Client: The target is a type II toxin-antitoxin system HicA family toxin from Enterobacterales.

Target sequence: MKRQHKKTLEAIYRRPVTGTLEWRDFKALMIALGADVDDSAEGSRVAFTLQGQVRVYHRPHPETTMDKGAVNSTRVWLDSMGIKP

Starting minibinder: QLSPAAKAAAKAKLLKKLAKKAKAKLLKYFDEMYREAKRKYGPKPWKKYIGPFDRLQERYNQQVQREAQ

Consultant: Every structure and binding effect here is a computed prediction, not a measurement.

Client: The first step is Leu27Asp/Gln65Leu. Binder Leu27 rests against target Arg45 and Val56, with a backbone hydrogen bond to that arginine, while binder Gln65 only grazes the target. What happens?

Consultant: The pair is predicted to be highly deleterious, and the starting design remains the incumbent. No reliable bound arrangement emerges. A charge at a hydrophobic contact is a plausible cause, but neither substitution is isolated.

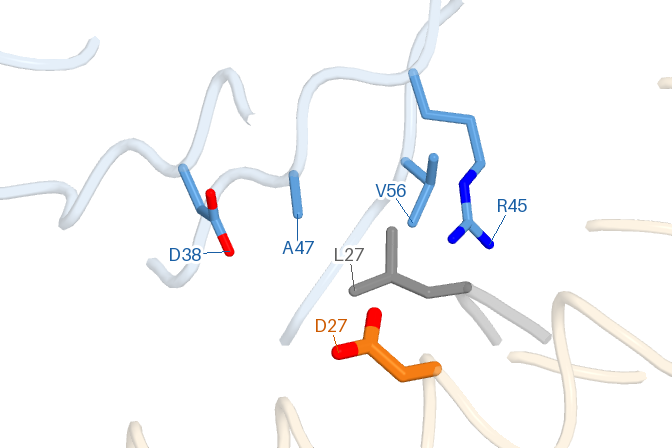
Leu27Asp near target Arg45 and Val56, with the old side chain gray, the new one orange and target residues blue. In every panel, a dashed line is a polar contact in that particular model; only those that persist from model to model count as bonds in the text.

Client: What about Phe30Leu? This first-helix ring lies against target Arg45, Val56, Tyr57 and His58.

Consultant: That variant is far less likely to bind, by the model, and is dropped. Leucine reaches only target Val56, which suggests that spanning these strands takes a broad ring.

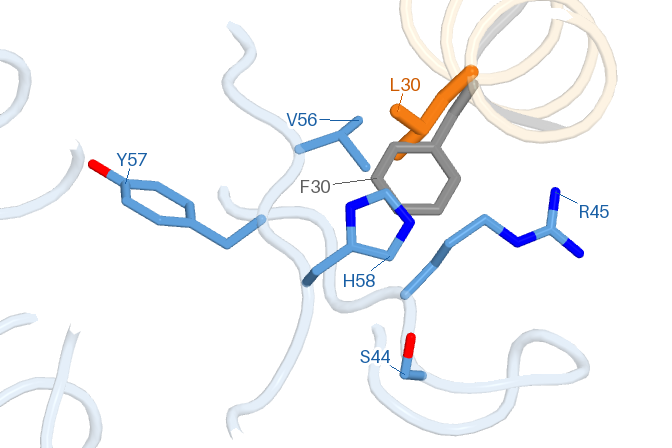
Phe30Leu beside target Arg45, Val56, Tyr57 and His58.

Client: In Ala19Leu/Lys47Asn, the original alanine touches target Gly52, and the lysine forms a salt bridge with target Asp67.

Consultant: Together they are expected to help, and both enter the incumbent. Binder Leu19 covers target Gly52 and Gln53, while Asn47 touches target Asp67 and hydrogen-bonds to the neighboring Lys68 backbone. Binder Tyr34, Trp46 and Gln65 also gain hydrogen bonds. Fuller packing may contribute, though this step cannot divide the credit.

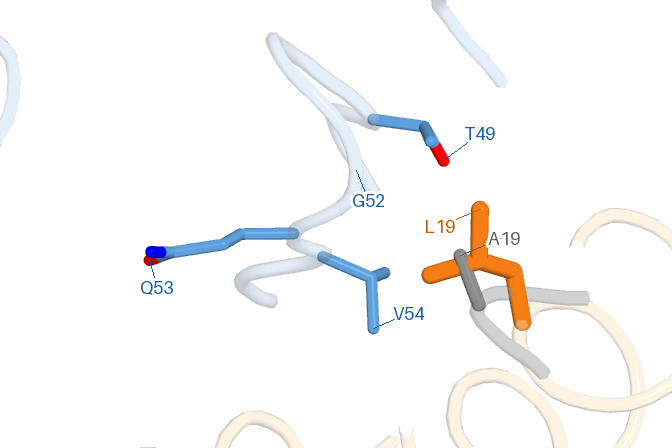
Ala19Leu beside target Gly52, Gln53 and Val54.

Client: How does Tyr34Glu fare? The tyrosine leans on target His58 and hydrogen-bonds to it.

Consultant: It is predicted to be neutral, so the incumbent stands. Glutamate bonds to target Ser44 instead, and binder Trp46 picks up contact with the histidine, perhaps compensating.

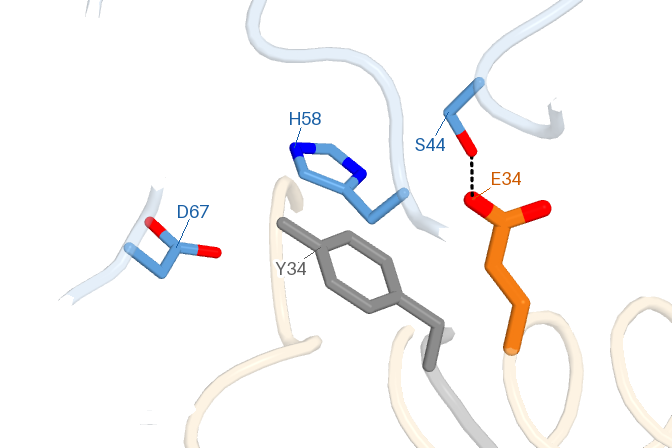
Tyr34Glu with target Ser44, His58 and Asp67.

Client: And Lys44Leu? This lysine, in the binder's loop, hydrogen-bonds to target Thr65 and touches target Asp67.

Consultant: It is expected to hurt, so lysine stays. Leucine finds no lasting contact, and binder Trp46 and Asn47 lose hydrogen bonds to the target backbone. Those losses alone may not explain the result.

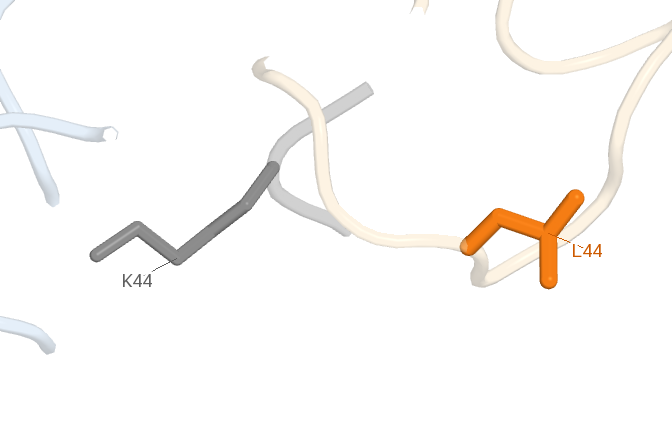
Lys44Leu, with the old binder overlaid on the new pose.

Client: Ala22Trp replaces a first-helix alanine that just brushes target Val54. What follows?

Consultant: Binding becomes less likely, by the model, and alanine is retained. Tryptophan makes no stable contact with the target, so its bulk apparently has no useful place here.

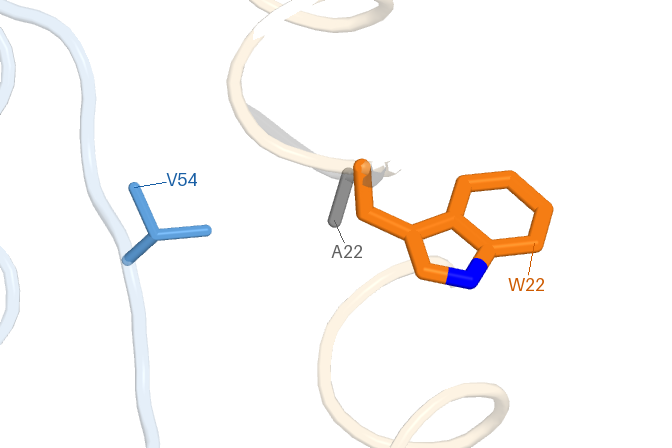
Ala22Trp near target Val54.

Client: Next is Lys23Trp/Phe30Tyr. The lysine pairs with target Asp38 and lies along target Ala47 and Val54; the phenylalanine still spans the strands around target Val56.

Consultant: This combination is predicted to be very harmful and is set aside. Tryptophan adds hydrophobic contacts but forfeits the salt bridge. Binder Tyr30 hydrogen-bonds to target His58, while binder Tyr34 loses its own bond there. Either the missing charge or the rearranged bonding could be responsible.

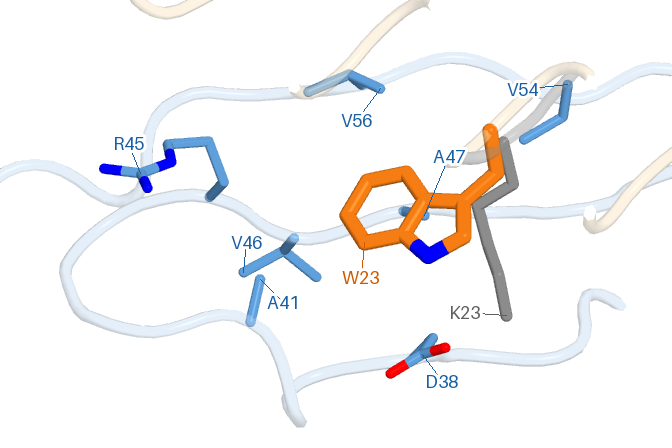
Lys23Trp among target Asp38, Ala41, Ala47, Val54 and Val56.

Client: What of Tyr34Phe/Asn61Thr? The tyrosine bonds to target His58, and the second-helix asparagine to the backbone of target Val54.

Consultant: The pair is predicted to be deleterious; neither is kept. Phenylalanine still touches the histidine but lacks the bonding hydroxyl, and threonine bonds to target Arg55 instead. Since Tyr34Glu is tolerated, suspicion leans toward the lost backbone bond, without proof.

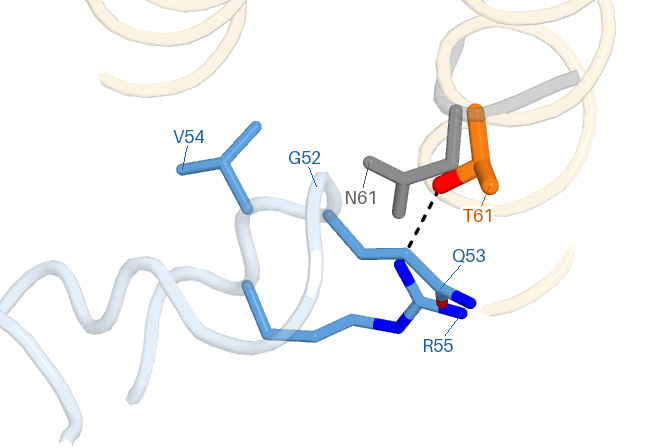
Asn61Thr beside target Gln53, Val54 and Arg55.

Client: And Leu19Met, where leucine sits against target Gly52 and Gln53?

Consultant: That is expected to hurt, and leucine remains. Methionine keeps both contacts and adds target Thr49, so the contacts don't explain it. Its greater flexibility might carry a cost.

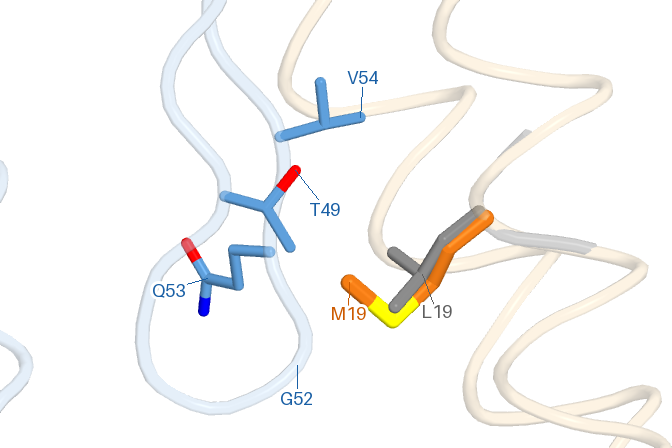
Leu19Met with target Thr49, Gly52 and Gln53.

Client: Consider Lys28Asp/Lys44Tyr. Binder Lys28 skims target Arg45, and binder Lys44 engages target Thr65 and Asp67.

Consultant: These are predicted to be harmless, with no gain to displace the incumbent. Aspartate makes no persistent contact, and tyrosine only grazes target Glu63. The bonds to target Thr65 therefore seem dispensable, at least in this combination.

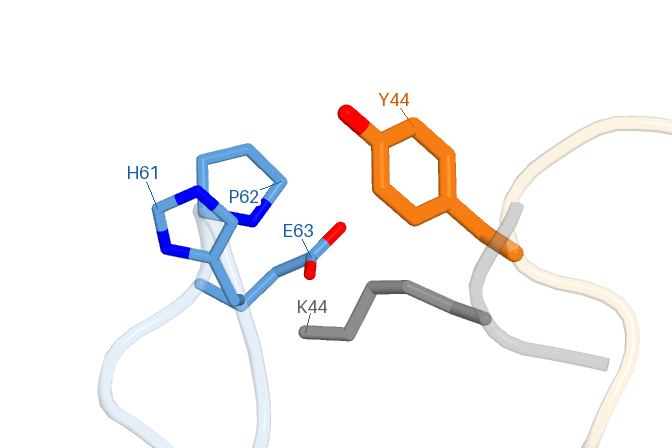
Lys44Tyr near target His61, Pro62 and Glu63, with the old binder overlaid on the new pose.

Client: What does Asp31Glu do? The aspartate rests against target Arg45.

Consultant: By the model, binding is about as likely as before, so aspartate stays. Glutamate forms a salt bridge with that arginine, as aspartate does in the starting design; either acid probably serves.

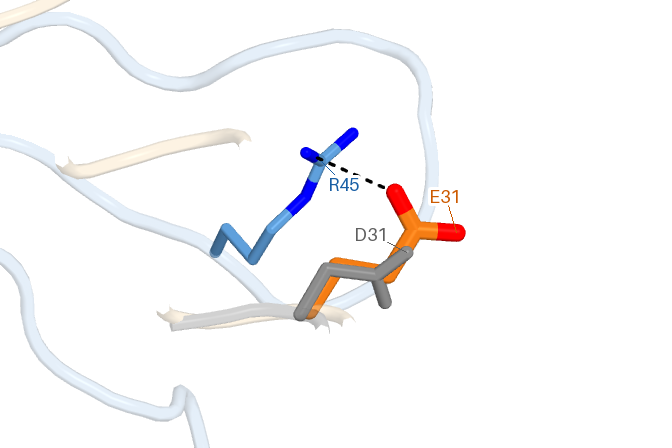
Asp31Glu facing target Arg45.

Client: Asn47Ala changes the second-helix residue touching target Asp67 and bonding to the backbone of target Lys68. The result?

Consultant: It is predicted to be beneficial and becomes the incumbent. Alanine itself has no lasting target contact, but binder Trp46 now meets target His58 and binder Ile50 meets target Asp67. A small helix-favoring residue may let its neighbors settle, although some first-helix contacts are lost.

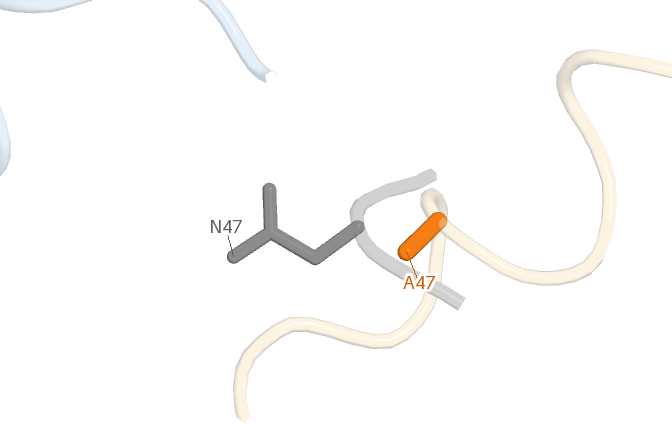
Asn47Ala, with the old binder superimposed on the new pose.

Client: How about Asp54Asn? The aspartate makes a salt bridge with target Arg55 and a hydrogen bond with target Ser73.

Consultant: The substitution is predicted to be harmful and is not adopted. Asparagine holds only a hydrogen bond to the arginine. As the two side chains are similar in size, the negative charge likely matters.

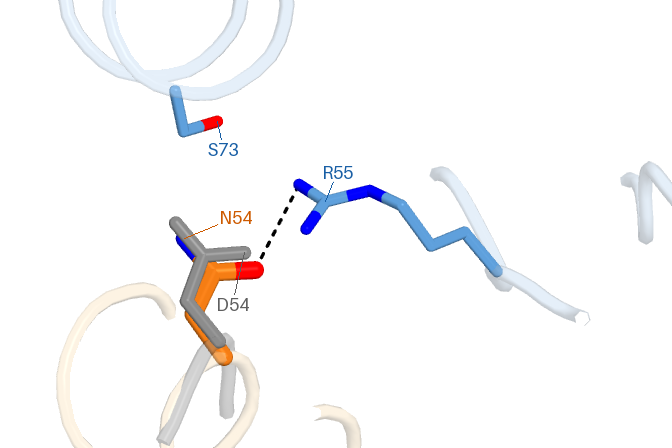
Asp54Asn with target Arg55 and Ser73.

Client: And Phe30Thr? The ring currently contacts target Ser44, Arg45, Val56 and His58.

Consultant: This design is less likely to bind, by the model, so phenylalanine stays. Like leucine, threonine touches only target Val56, again suggesting that smaller side chains leave too much uncovered.

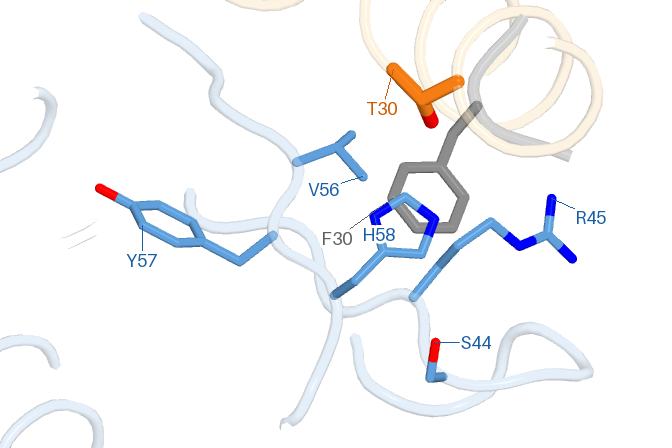
Phe30Thr beside target Ser44, Arg45, Val56 and His58.

Client: Pro45Gly sits at the start of the second helix, where proline has no sustained target contact. What is the prediction?

Consultant: It is expected to help, and glycine joins the incumbent. It makes no sustained contact either, so contacts offer no explanation. Added backbone freedom might ease the placement of neighboring Trp46.

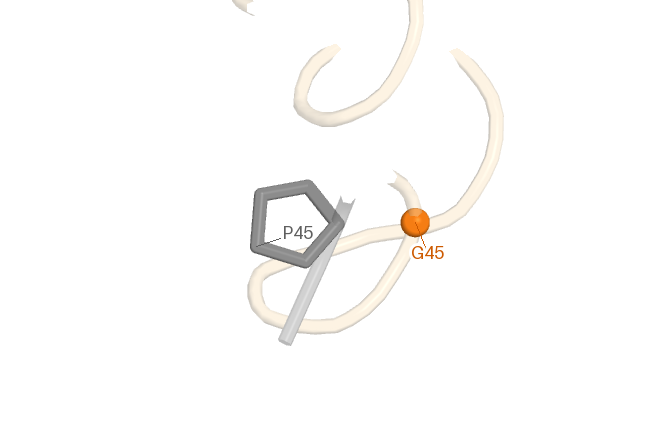
Pro45Gly in the binder, with no target residue close enough to show.

Client: What about Leu19Ala? Leucine now covers target Gly52, Gln53 and Val54.

Consultant: The reversion is predicted to be deleterious, so leucine is kept. Alanine scarcely reaches the target, and binder Gln65 loses its bond to the backbone of target Gly52. This isolates a contribution from leucine, probably through packing.

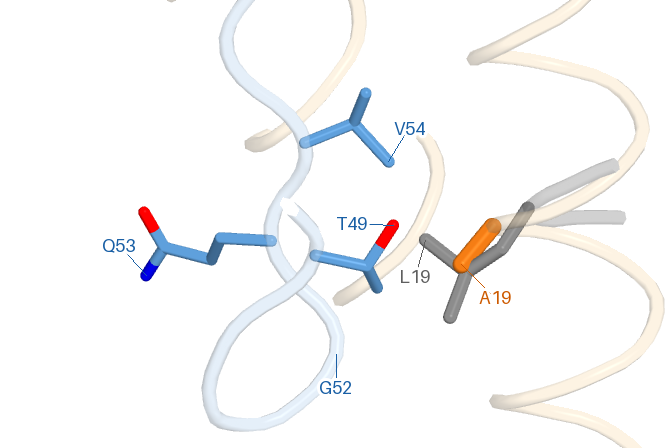
Leu19Ala near target Gly52, Gln53 and Val54.

Client: Then Trp46Thr, where the tryptophan lies against target His58?

Consultant: It is expected to hurt badly, leaving the incumbent in place. Threonine holds no stable target contact, presumably being too short to replace the indole ring.

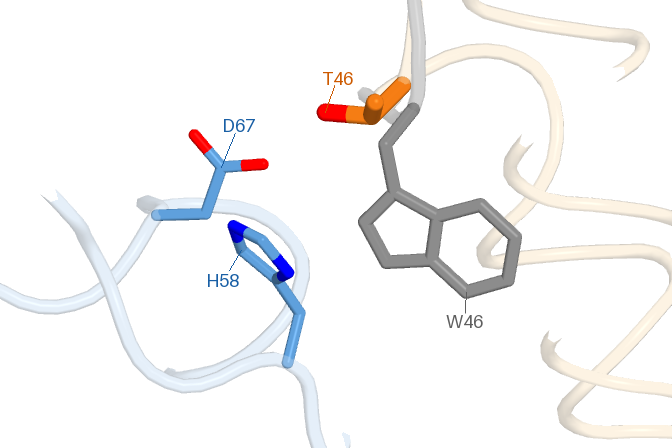
Trp46Thr with target His58 and Asp67.

Client: Leu19Tyr/Trp46Leu changes both the leucine on target Gly52 through Val54 and the tryptophan on target His58. How does it compare?

Consultant: By the model, it is much less likely to bind, and neither substitution carries forward. Tyrosine bonds to the backbone of target Gly52 but loses target Gln53. Binder Leu46 still touches the histidine, while binder Tyr34 loses its bond there. Losing the indole is a plausible cause, though the new tyrosine may share the blame.

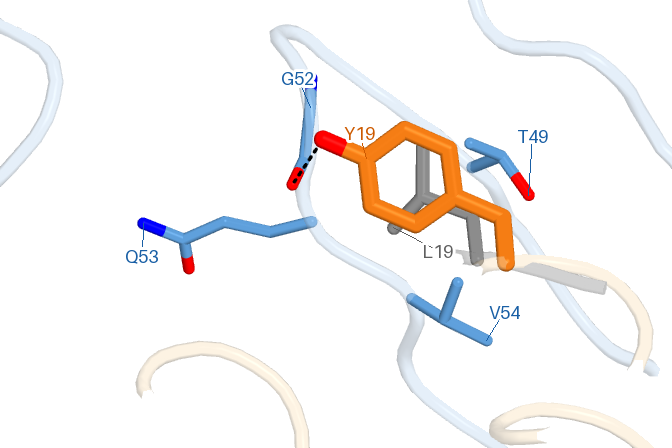
Leu19Tyr beside target Gly52, Gln53 and Val54.

Client: And Trp46Tyr, at that same contact with target His58?

Consultant: It is predicted to be harmful, though less so than threonine, and tryptophan stays. Tyrosine preserves the histidine contact, so a smaller aromatic seems to be a partial replacement.

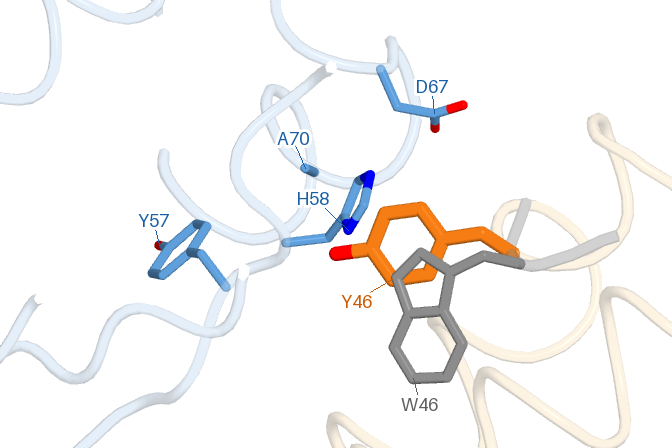
Trp46Tyr among target Tyr57, His58, Asp67 and Ala70.

Client: Which design comes out best overall?

Consultant: The incumbent carrying Ala19Leu/Pro45Gly/Lys47Ala. By the model, it is far more likely to bind than the start, and its interface is confidently predicted.

Final sequence: QLSPAAKAAAKAKLLKKLLKKAKAKLLKYFDEMYREAKRKYGPKGWAKYIGPFDRLQERYNQQVQREAQ

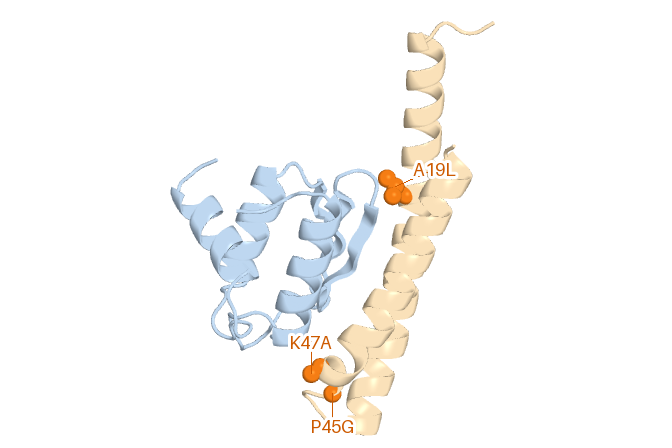
The final complex, with the target pale blue, the binder pale orange and side chains that differ from the start as orange spheres.

Client: So what does this target want from a binder?

Consultant: The predictions favor two helices covering the target's strands with well-fitted hydrophobic side chains: binder Phe30 across target Arg45, Val56 and His58, Trp46 against that histidine, and Leu19 over target Gly52 through Val54. Binder Leu27, Ile50 and Phe53 extend the modelled packing, though none is varied alone.

Around this core, they favor an acid at binder position 54, facing target Arg55. The modelled interface also pairs binder Lys23 with target Asp38 and an acid at binder position 31 with target Arg45, while binder Gln57, Asn61 and Gln65 hydrogen-bond to the target backbone. Flanking the tryptophan, glycine is favored at 45 and alanine at 47.

The predictions argue against shrinking the binder's aromatics at 30 and 46, neutralizing 54, or placing tryptophan at 22, leucine at 44, or alanine or methionine at 19.